# Reading the interface between a minibinder and a DJ-1/PfpI family protein

Target, a DJ-1/PfpI family protein from Micrococcales, or possibly one domain of it: MLEGRVVGFLTDVTGVEDAELAVPWQAVLAAGGRPVLVAPRAGRVLTVLDGAAPAGAYPVDRTLAQVCPDDLAMLVLPGGTLSCDALRMDPAAVALVRGMAEAGKPIAAASHAPWLLIEADVVEGKELTSFPSLATDIRNAGAIWVDEPTVVSERRYPLLTMRRADDLPAFTEALPRLAA

Starting binder, 73 residues: MSEEEKILKEAEKIEEEVKKEFKENGVSDEDIIEILAPFKSLVKFFERGLLTPKMAGIGFKEFLENVEEYKKQ

Here is the predicted structure of the unmutated complex.
């Protein structure tokens, strides 16, 4: 139940998977939450389908400069290889992720988004999943990679992770309970 | 009729009504395609089983609210 809670969706301005943004967004709305789109720059986020094809365009609600952990009840990190790779190099994006974790606030990270968690250094000792290509990265960061559709890890802060877009039903089922 | 069939029929009706309304107001076919793109994504995700009926319904409602805002401009 997310009634009235502001949920940040952090993406780059391009390269995010449309389903991994749009579907959890609807799940947040269905749970009574207020999703807001956070990106490095103002304007629109351009999404992709299957890593390549142009898909949608969504207005940015807040830039990274306009948001801090205190503004958000939960942070959702949609996947998209290029989006996640760009964000993990963005100090403001990494700082927002680190700040949410340090505040004990829930984070939900899909597919390649655990790259941001690794960069923020907030996964030591946690169990999580991801797109399978990150398994070695996750282990090298001191975490335990688990081959499941979704994984919830409560230690220090609630973390929900997801392997790939086909696992979105399990991800969206778990999402509202993460903030409970 | 199944809940899924009801939702897909509703989606067809929404698309048809929005197209008709914008065409009657002189909006180009190319602009109508752009306006409908997020809606068509929601329908596609629903057909793939990625959205529950509740989530699809909320998405359709949000889309229609955005259409009403577009019309005021």

The site centres on a helical stretch of the target running from D18 to A30, where small hydrophobic side chains lie among polar ones. Beside it are a second helical patch, including D166, L168, P169 and T172, and strand residues such as R44, A55 and Y58. The binder faces this surface with helix 2, helix 3 and the loop between them.

All structures and outcomes here are model predictions, and none has been checked by experiment. Each trial makes one change to the parent sequence, meaning the best design up to that point, and is compared with it.

## The loop and helix 3

Trial 1. Does L50M, in the binder's loop, weaken or strengthen predicted binding?

Result: It weakens it, and the change is dropped. L50 rests against the target's L168 and P169, whereas the methionine variant cannot be placed on the target with confidence. A more flexible side chain may hold this patch less firmly, but there are no reliable new contacts to confirm that.

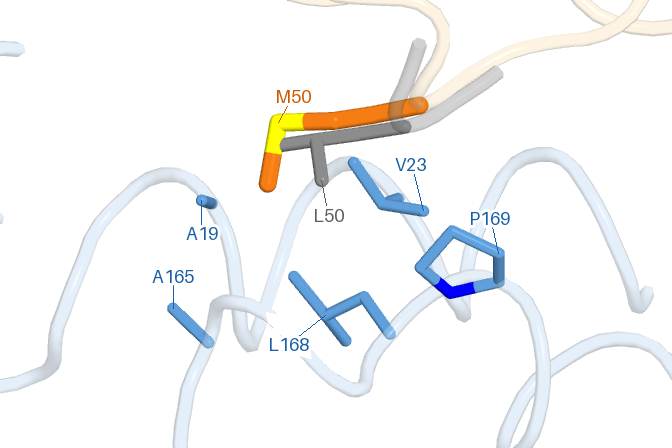
L50M near target A19, V23, A165, L168 and P169, with the old side chain gray, the new one orange and target residues blue. These views use one predicted model apiece and draw its polar contacts as dashes; some don't hold up in repeat predictions, and the text doesn't count them.

Trial 2. Is predicted binding better after K54M, in binder helix 3, or not?

Result: No, it is worse, so lysine stays. K54 lies against target A30 and donates a hydrogen bond to its backbone. Methionine has a similar reach but no donor, which plausibly explains the loss, although the variant's placement is too uncertain to inspect.

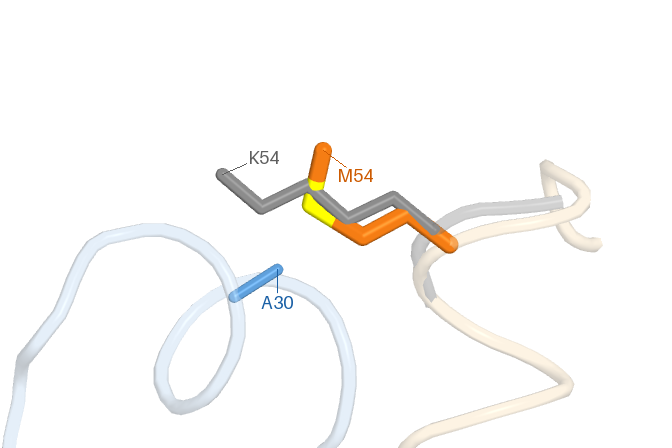
K54M beside target A30.

Trial 3. If the parent sequence acquires M55Y, in helix 3, which way does modelled binding move?

Result: Sharply downward, and the change is discarded. M55 fits against target Q26 and A27, while the tyrosine variant yields no dependable arrangement of the complex. A broad, rigid ring may be hard to accommodate where a slender chain can bend to fit.

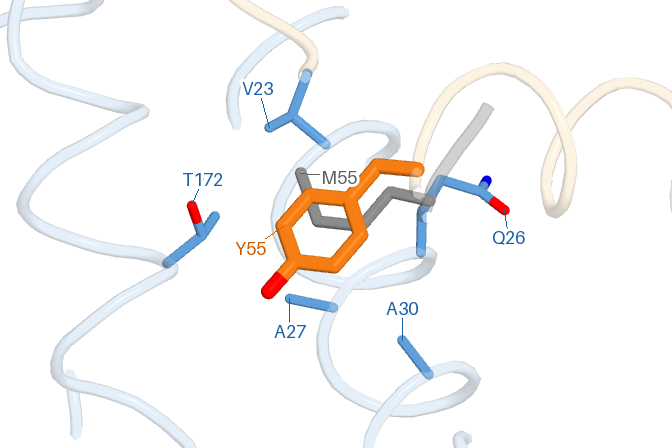
M55Y with target V23, Q26, A27, A30 and T172.

Trial 4. Does I58V, further along helix 3, strengthen or weaken computed binding?

Result: It strengthens it greatly, and V58 enters the parent sequence. Valine touches target L29 and A30 just as isoleucine does, so the differences lie elsewhere. Binder M55 now reaches target T172 and binder E62 meets target L29, while the backbone of binder G59 loses its hydrogen bond to target Q26. Removing one methyl group seems to let the helix settle into a better fit.

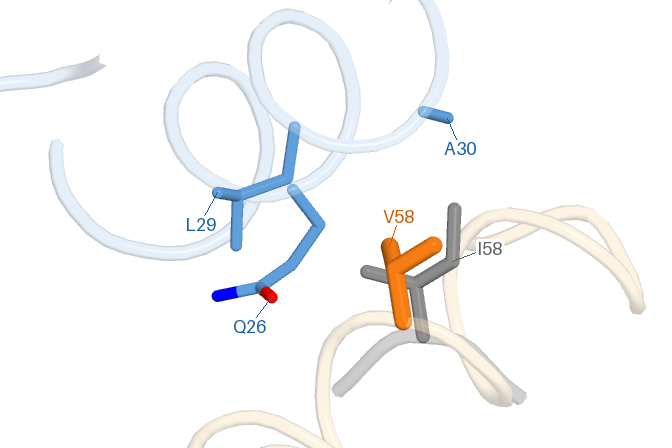
I58V with target Q26, L29 and A30.

## Helices 2 and 3 across the site

Trial 5. Is predicted binding better after E34D, in binder helix 2, or not?

Result: Not better; it is about the same, and E34 remains. The glutamate only grazes target R44, and the shorter aspartate makes no lasting contact. Opposite charges can attract here, but this marginal encounter apparently contributes little.

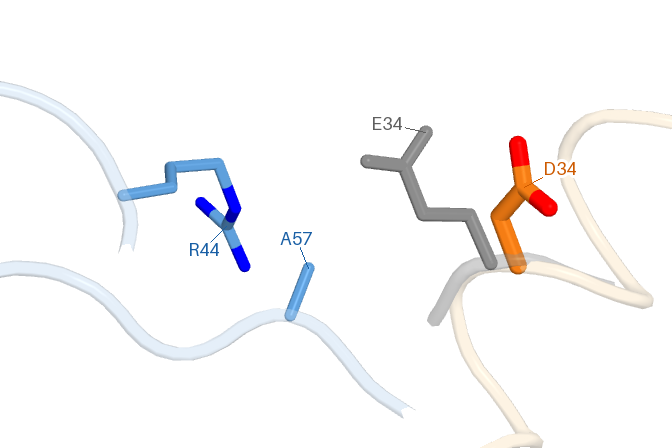
E34D near target R44 and A57.

Trial 6. Suppose the parent sequence takes on K54W, in helix 3. Which way does modelled binding go?

Result: Steeply down, so K54 is retained. Tryptophan still leans on target A30 but does not make the hydrogen bond to its backbone. Taken with K54M, this suggests that hydrophobic contact cannot replace a donor on a long, flexible arm. The ring's bulk may add to the cost.

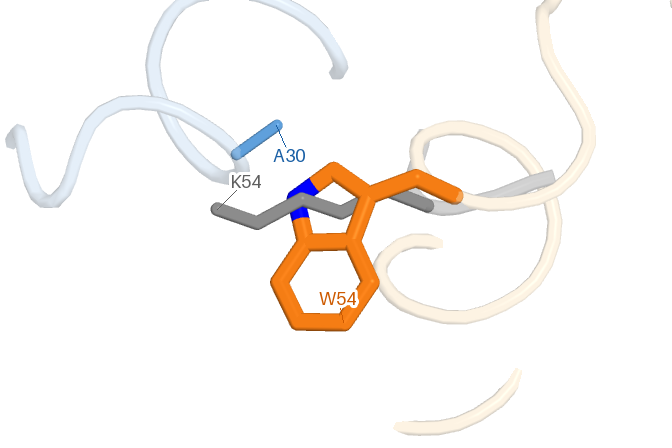
K54W beside target A30.

Trial 7. Does M55E, in helix 3, weaken or strengthen predicted binding?

Result: It weakens it severely, and methionine stays. In this parent, M55 nestles among target Q26, A27 and T172. With glutamate, no trustworthy complex emerges. The likely difficulty is that a carboxylate must give up water to enter a spot with no positive partner.

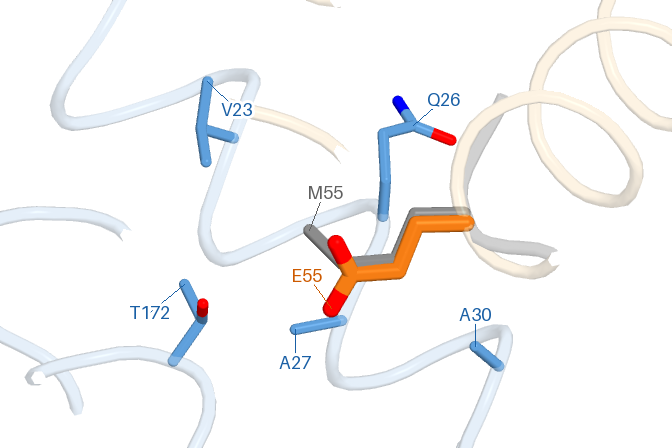
M55E with target V23, Q26, A27, A30 and T172.

Trial 8. Is computed binding better after F45Y, in helix 2, or not?

Result: Better, yes, and Y45 is carried forward. Phenylalanine covers target D18, A19, A22 and V23. Tyrosine keeps that coverage and adds hydrogen bonds to D18 and the backbone of A19, although binder S41 loses its own bond to D18. A ring tipped with a hydroxyl appears well matched to a hydrophobic patch with a polar rim.

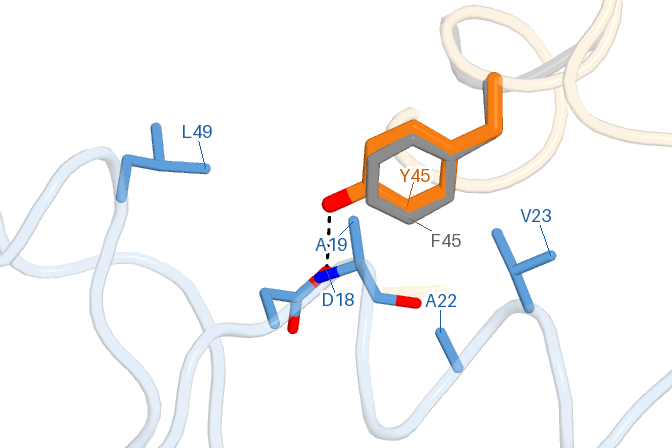
F45Y with target D18, A19, A22, V23 and L49.

Trial 9. With E62D placed in helix 3 of the parent sequence, where does predicted binding go?

Result: Essentially nowhere, so E62 is kept. In this parent, the glutamate hydrogen-bonds to target W25 and lies against L29. The shorter aspartate keeps only the L29 contact. The bond to W25 therefore seems to be worth little, perhaps because water can satisfy both partners nearly as well.

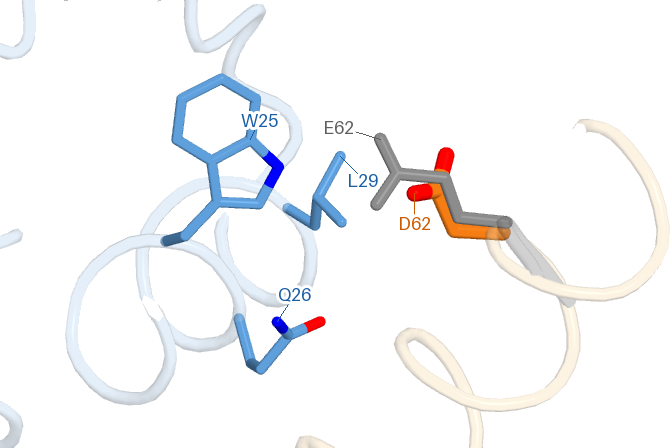
E62D with target W25, Q26 and L29.

Trial 10. Does V58I, in helix 3, strengthen or weaken modelled binding?

Result: It weakens it, and valine stays. Both side chains touch target L29 and A30. With isoleucine, binder R48 forms a salt bridge with target D166 and the binder's G59 backbone bonds to Q26 again, but binder P38 leaves target Y58 and binder E62 leaves L29. The extra methyl group seems to shift how the whole binder sits, and the polar gains do not compensate.

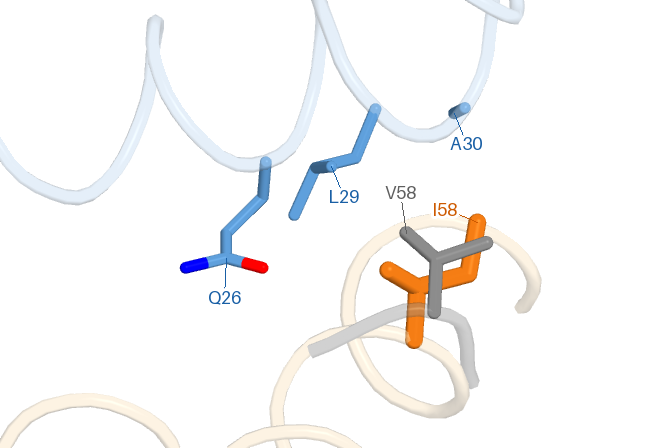
V58I with target Q26, L29 and A30.

Trial 11. Is predicted binding better after M55F, in helix 3, or not?

Result: No, it is much worse, and the change is dropped. M55 here touches target V23, Q26, A27 and T172. Phenylalanine keeps A27 and T172 but exchanges V23 and Q26 for A30. Binder L50 also loses target L168 and P169, and binder P38 loses target Y58. Hydrophobicity alone is evidently insufficient, and the ring probably pushes neighbouring parts of the interface apart.

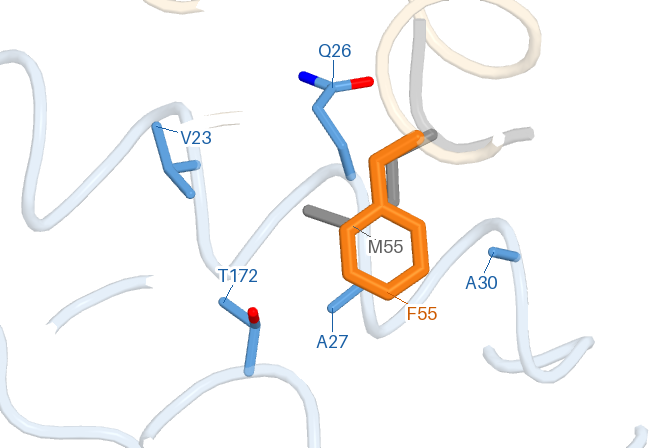
M55F with target V23, Q26, A27, A30 and T172.

## Around target D18, V23 and P169

Trial 12. If the parent sequence acquires L50I, in the loop, which way does computed binding move?

Result: It stays roughly level, and L50 remains. Leucine touches target L168 and P169, while isoleucine touches L168 and V23. Exchanging one nonpolar neighbour for another looks like an even trade.

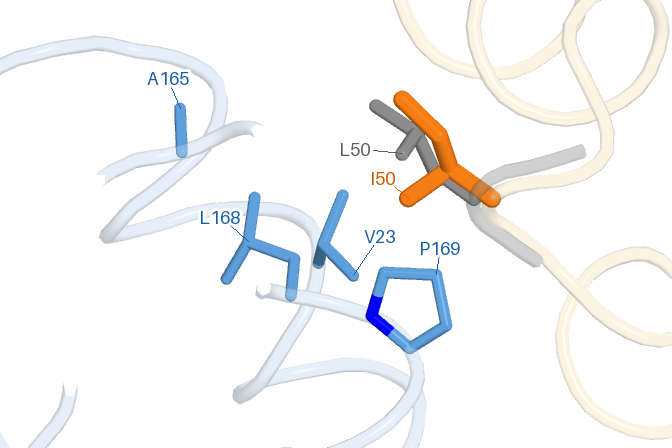
L50I with target V23, A165, L168 and P169.

Trial 13. Does Y45D, in helix 2, weaken or strengthen predicted binding?

Result: It weakens it greatly, so Y45 stays. Aspartate loses the hydrogen bonds to target D18 and A19, and of the surface under the ring it touches only V23. It also brings a negative charge close to D18, which should be repulsive. The salt bridge from binder R48 to target D166 and the backbone bond from binder G59 to target Q26 both reappear without rescuing the design.

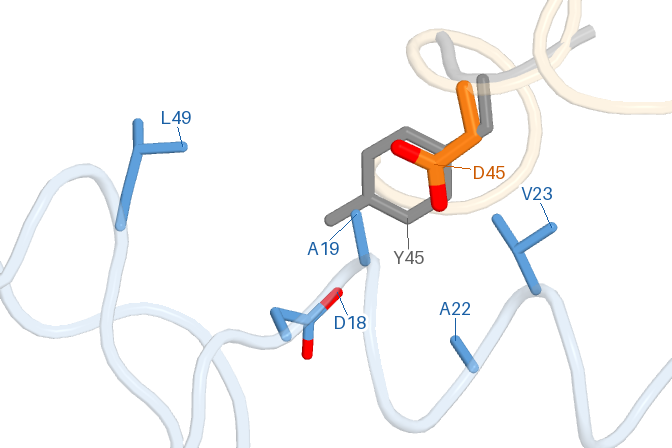
Y45D with target D18, A19, A22, V23 and L49.

Trial 14. Is modelled binding better after M55Y, in helix 3, now that the parent sequence carries V58 and Y45?

Result: No, it is far worse, as in trial 3, and M55 is retained. This time the contacts can be read. Tyrosine touches target A27 and A30 and hydrogen-bonds to the backbone of T172, but gives up methionine's contacts with V23 and Q26. Binder K54 loses its hold on A30, and binder P38 parts from target Y58. As with phenylalanine, the ring appears to gain its place at the expense of other contacts.

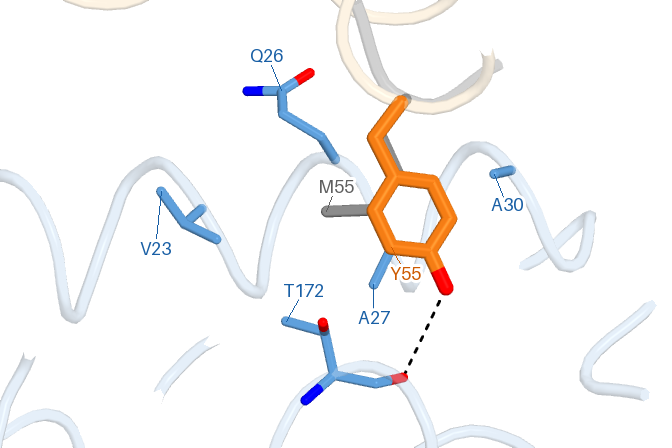
M55Y with target V23, Q26, A27, A30 and T172.

Trial 15. Suppose Y45L enters helix 2 of the parent sequence. Which way does predicted binding go?

Result: Downward, and the change is discarded. Leucine keeps contact with target A19 and V23, but it misses D18 and A22 and cannot form tyrosine's hydrogen bonds. Binder S41 recovers its bond to D18, which seems only partial compensation for the missing ring and hydroxyl.

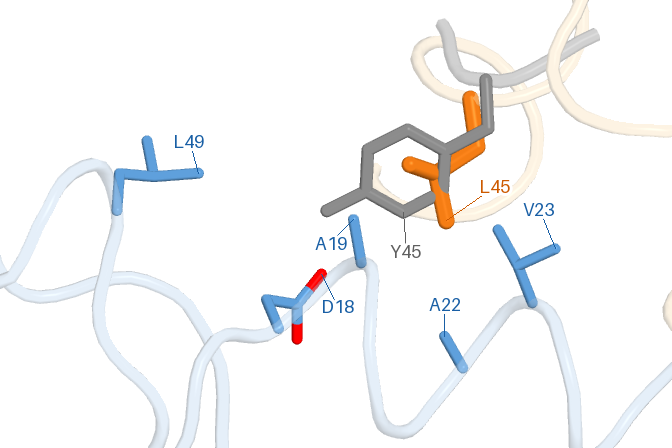
Y45L with target D18, A19, A22, V23 and L49.

Trial 16. Does S41N, in helix 2, strengthen or weaken computed binding?

Result: It strengthens it, and N41 joins the parent sequence. With Y45 present, serine only brushes target D18. Asparagine hydrogen-bonds to both D18 and the backbone of target A55. Its longer reach and amide group probably let it link these two parts of the target while Y45 keeps its own bond to D18.

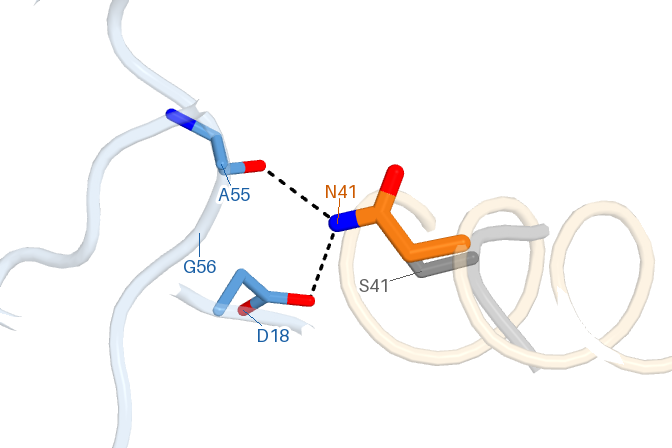
S41N with target D18, A55 and G56.

Trial 17. Is predicted binding better after Y45I, in helix 2, or not?

Result: No, it is much worse, so tyrosine stays. In this parent, Y45 covers target D18, A19 and V23 and hydrogen-bonds to D18 and the A19 backbone. Isoleucine touches only A19. Binder N41 loses its bond to D18 and binder M55 loses V23, although the backbone bond from binder G59 to target Q26 returns. A short, branched side chain seems unable to fill this spot or keep its neighbours in position.

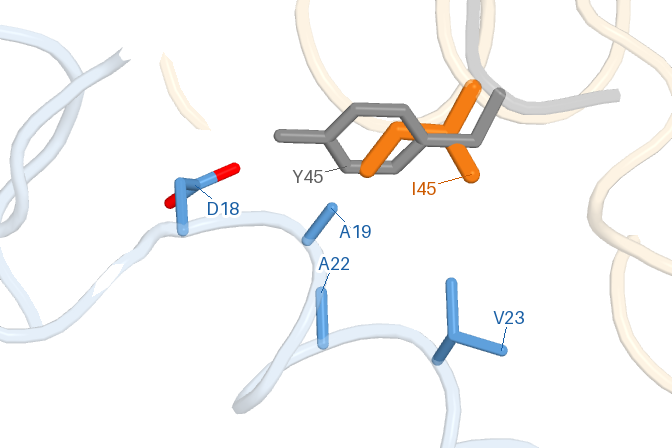
Y45I with target D18, A19, A22 and V23.

Trial 18. If the present parent sequence acquires L50M, in the loop, which way does modelled binding move?

Result: It hardly moves, and L50 is kept. Leucine here touches target P169, while methionine touches L168 instead. The same change is unfavourable in trial 1, so its effect depends on the surrounding sequence. Perhaps a binder better anchored elsewhere relies less on this loop residue.

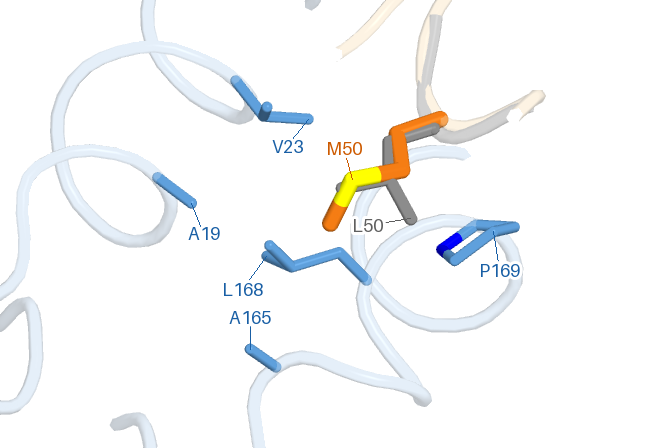
L50M with target A19, V23, A165, L168 and P169.

## The whole interface

The best design overall comes from trial 16 and carries I58V, F45Y and S41N. It is predicted to bind far better than the starting design, and its interface is modelled with confidence.

Final sequence: MSEEEKILKEAEKIEEEVKKEFKENGVSDEDIIEILAPFKNLVKYFERGLLTPKMAGVGFKEFLENVEEYKKQ

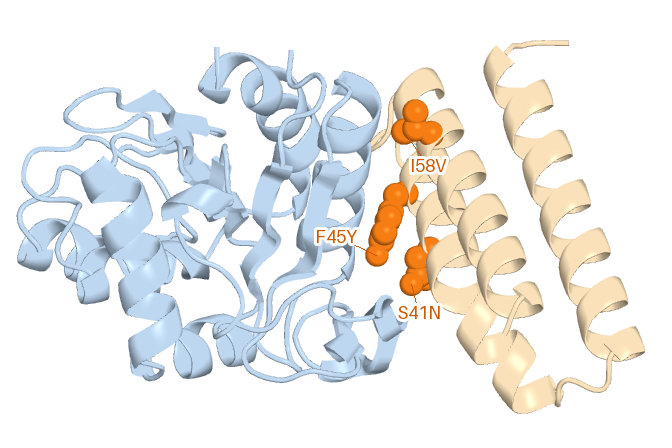
The final complex, with the target pale blue, the binder pale orange and the side chains that differ from the start shown as orange spheres.

On helix 2, the predictions favor tyrosine at binder position 45, with its ring over target A19 and V23 and its hydroxyl engaging D18 and the A19 backbone. Alongside it, they favor asparagine at 41, bridging D18 and the target's A55 backbone. Aliphatic side chains at 45 fare poorly, as does a negative charge facing D18.

On helix 3, they favor lysine at 54 to bond with the target's A30 backbone, flexible methionine at 55 among V23, Q26, A27 and T172, and compact valine at 58 against Q26, L29 and A30. Binder L42 and L51 also lie against the target's central helix, and P38 against its Y58, but these positions go untested.

The edges look more forgiving. Position 50 accepts isoleucine or methionine in the improved designs, and the acids at 34 and 62 can be shortened with little predicted effect, even though the final model pairs them with target R44 and W25. The predictions argue against methionine or tryptophan at 54, rings or a negative charge at 55, and extra bulk at 58, even when such a change brings a new hydrogen bond or salt bridge.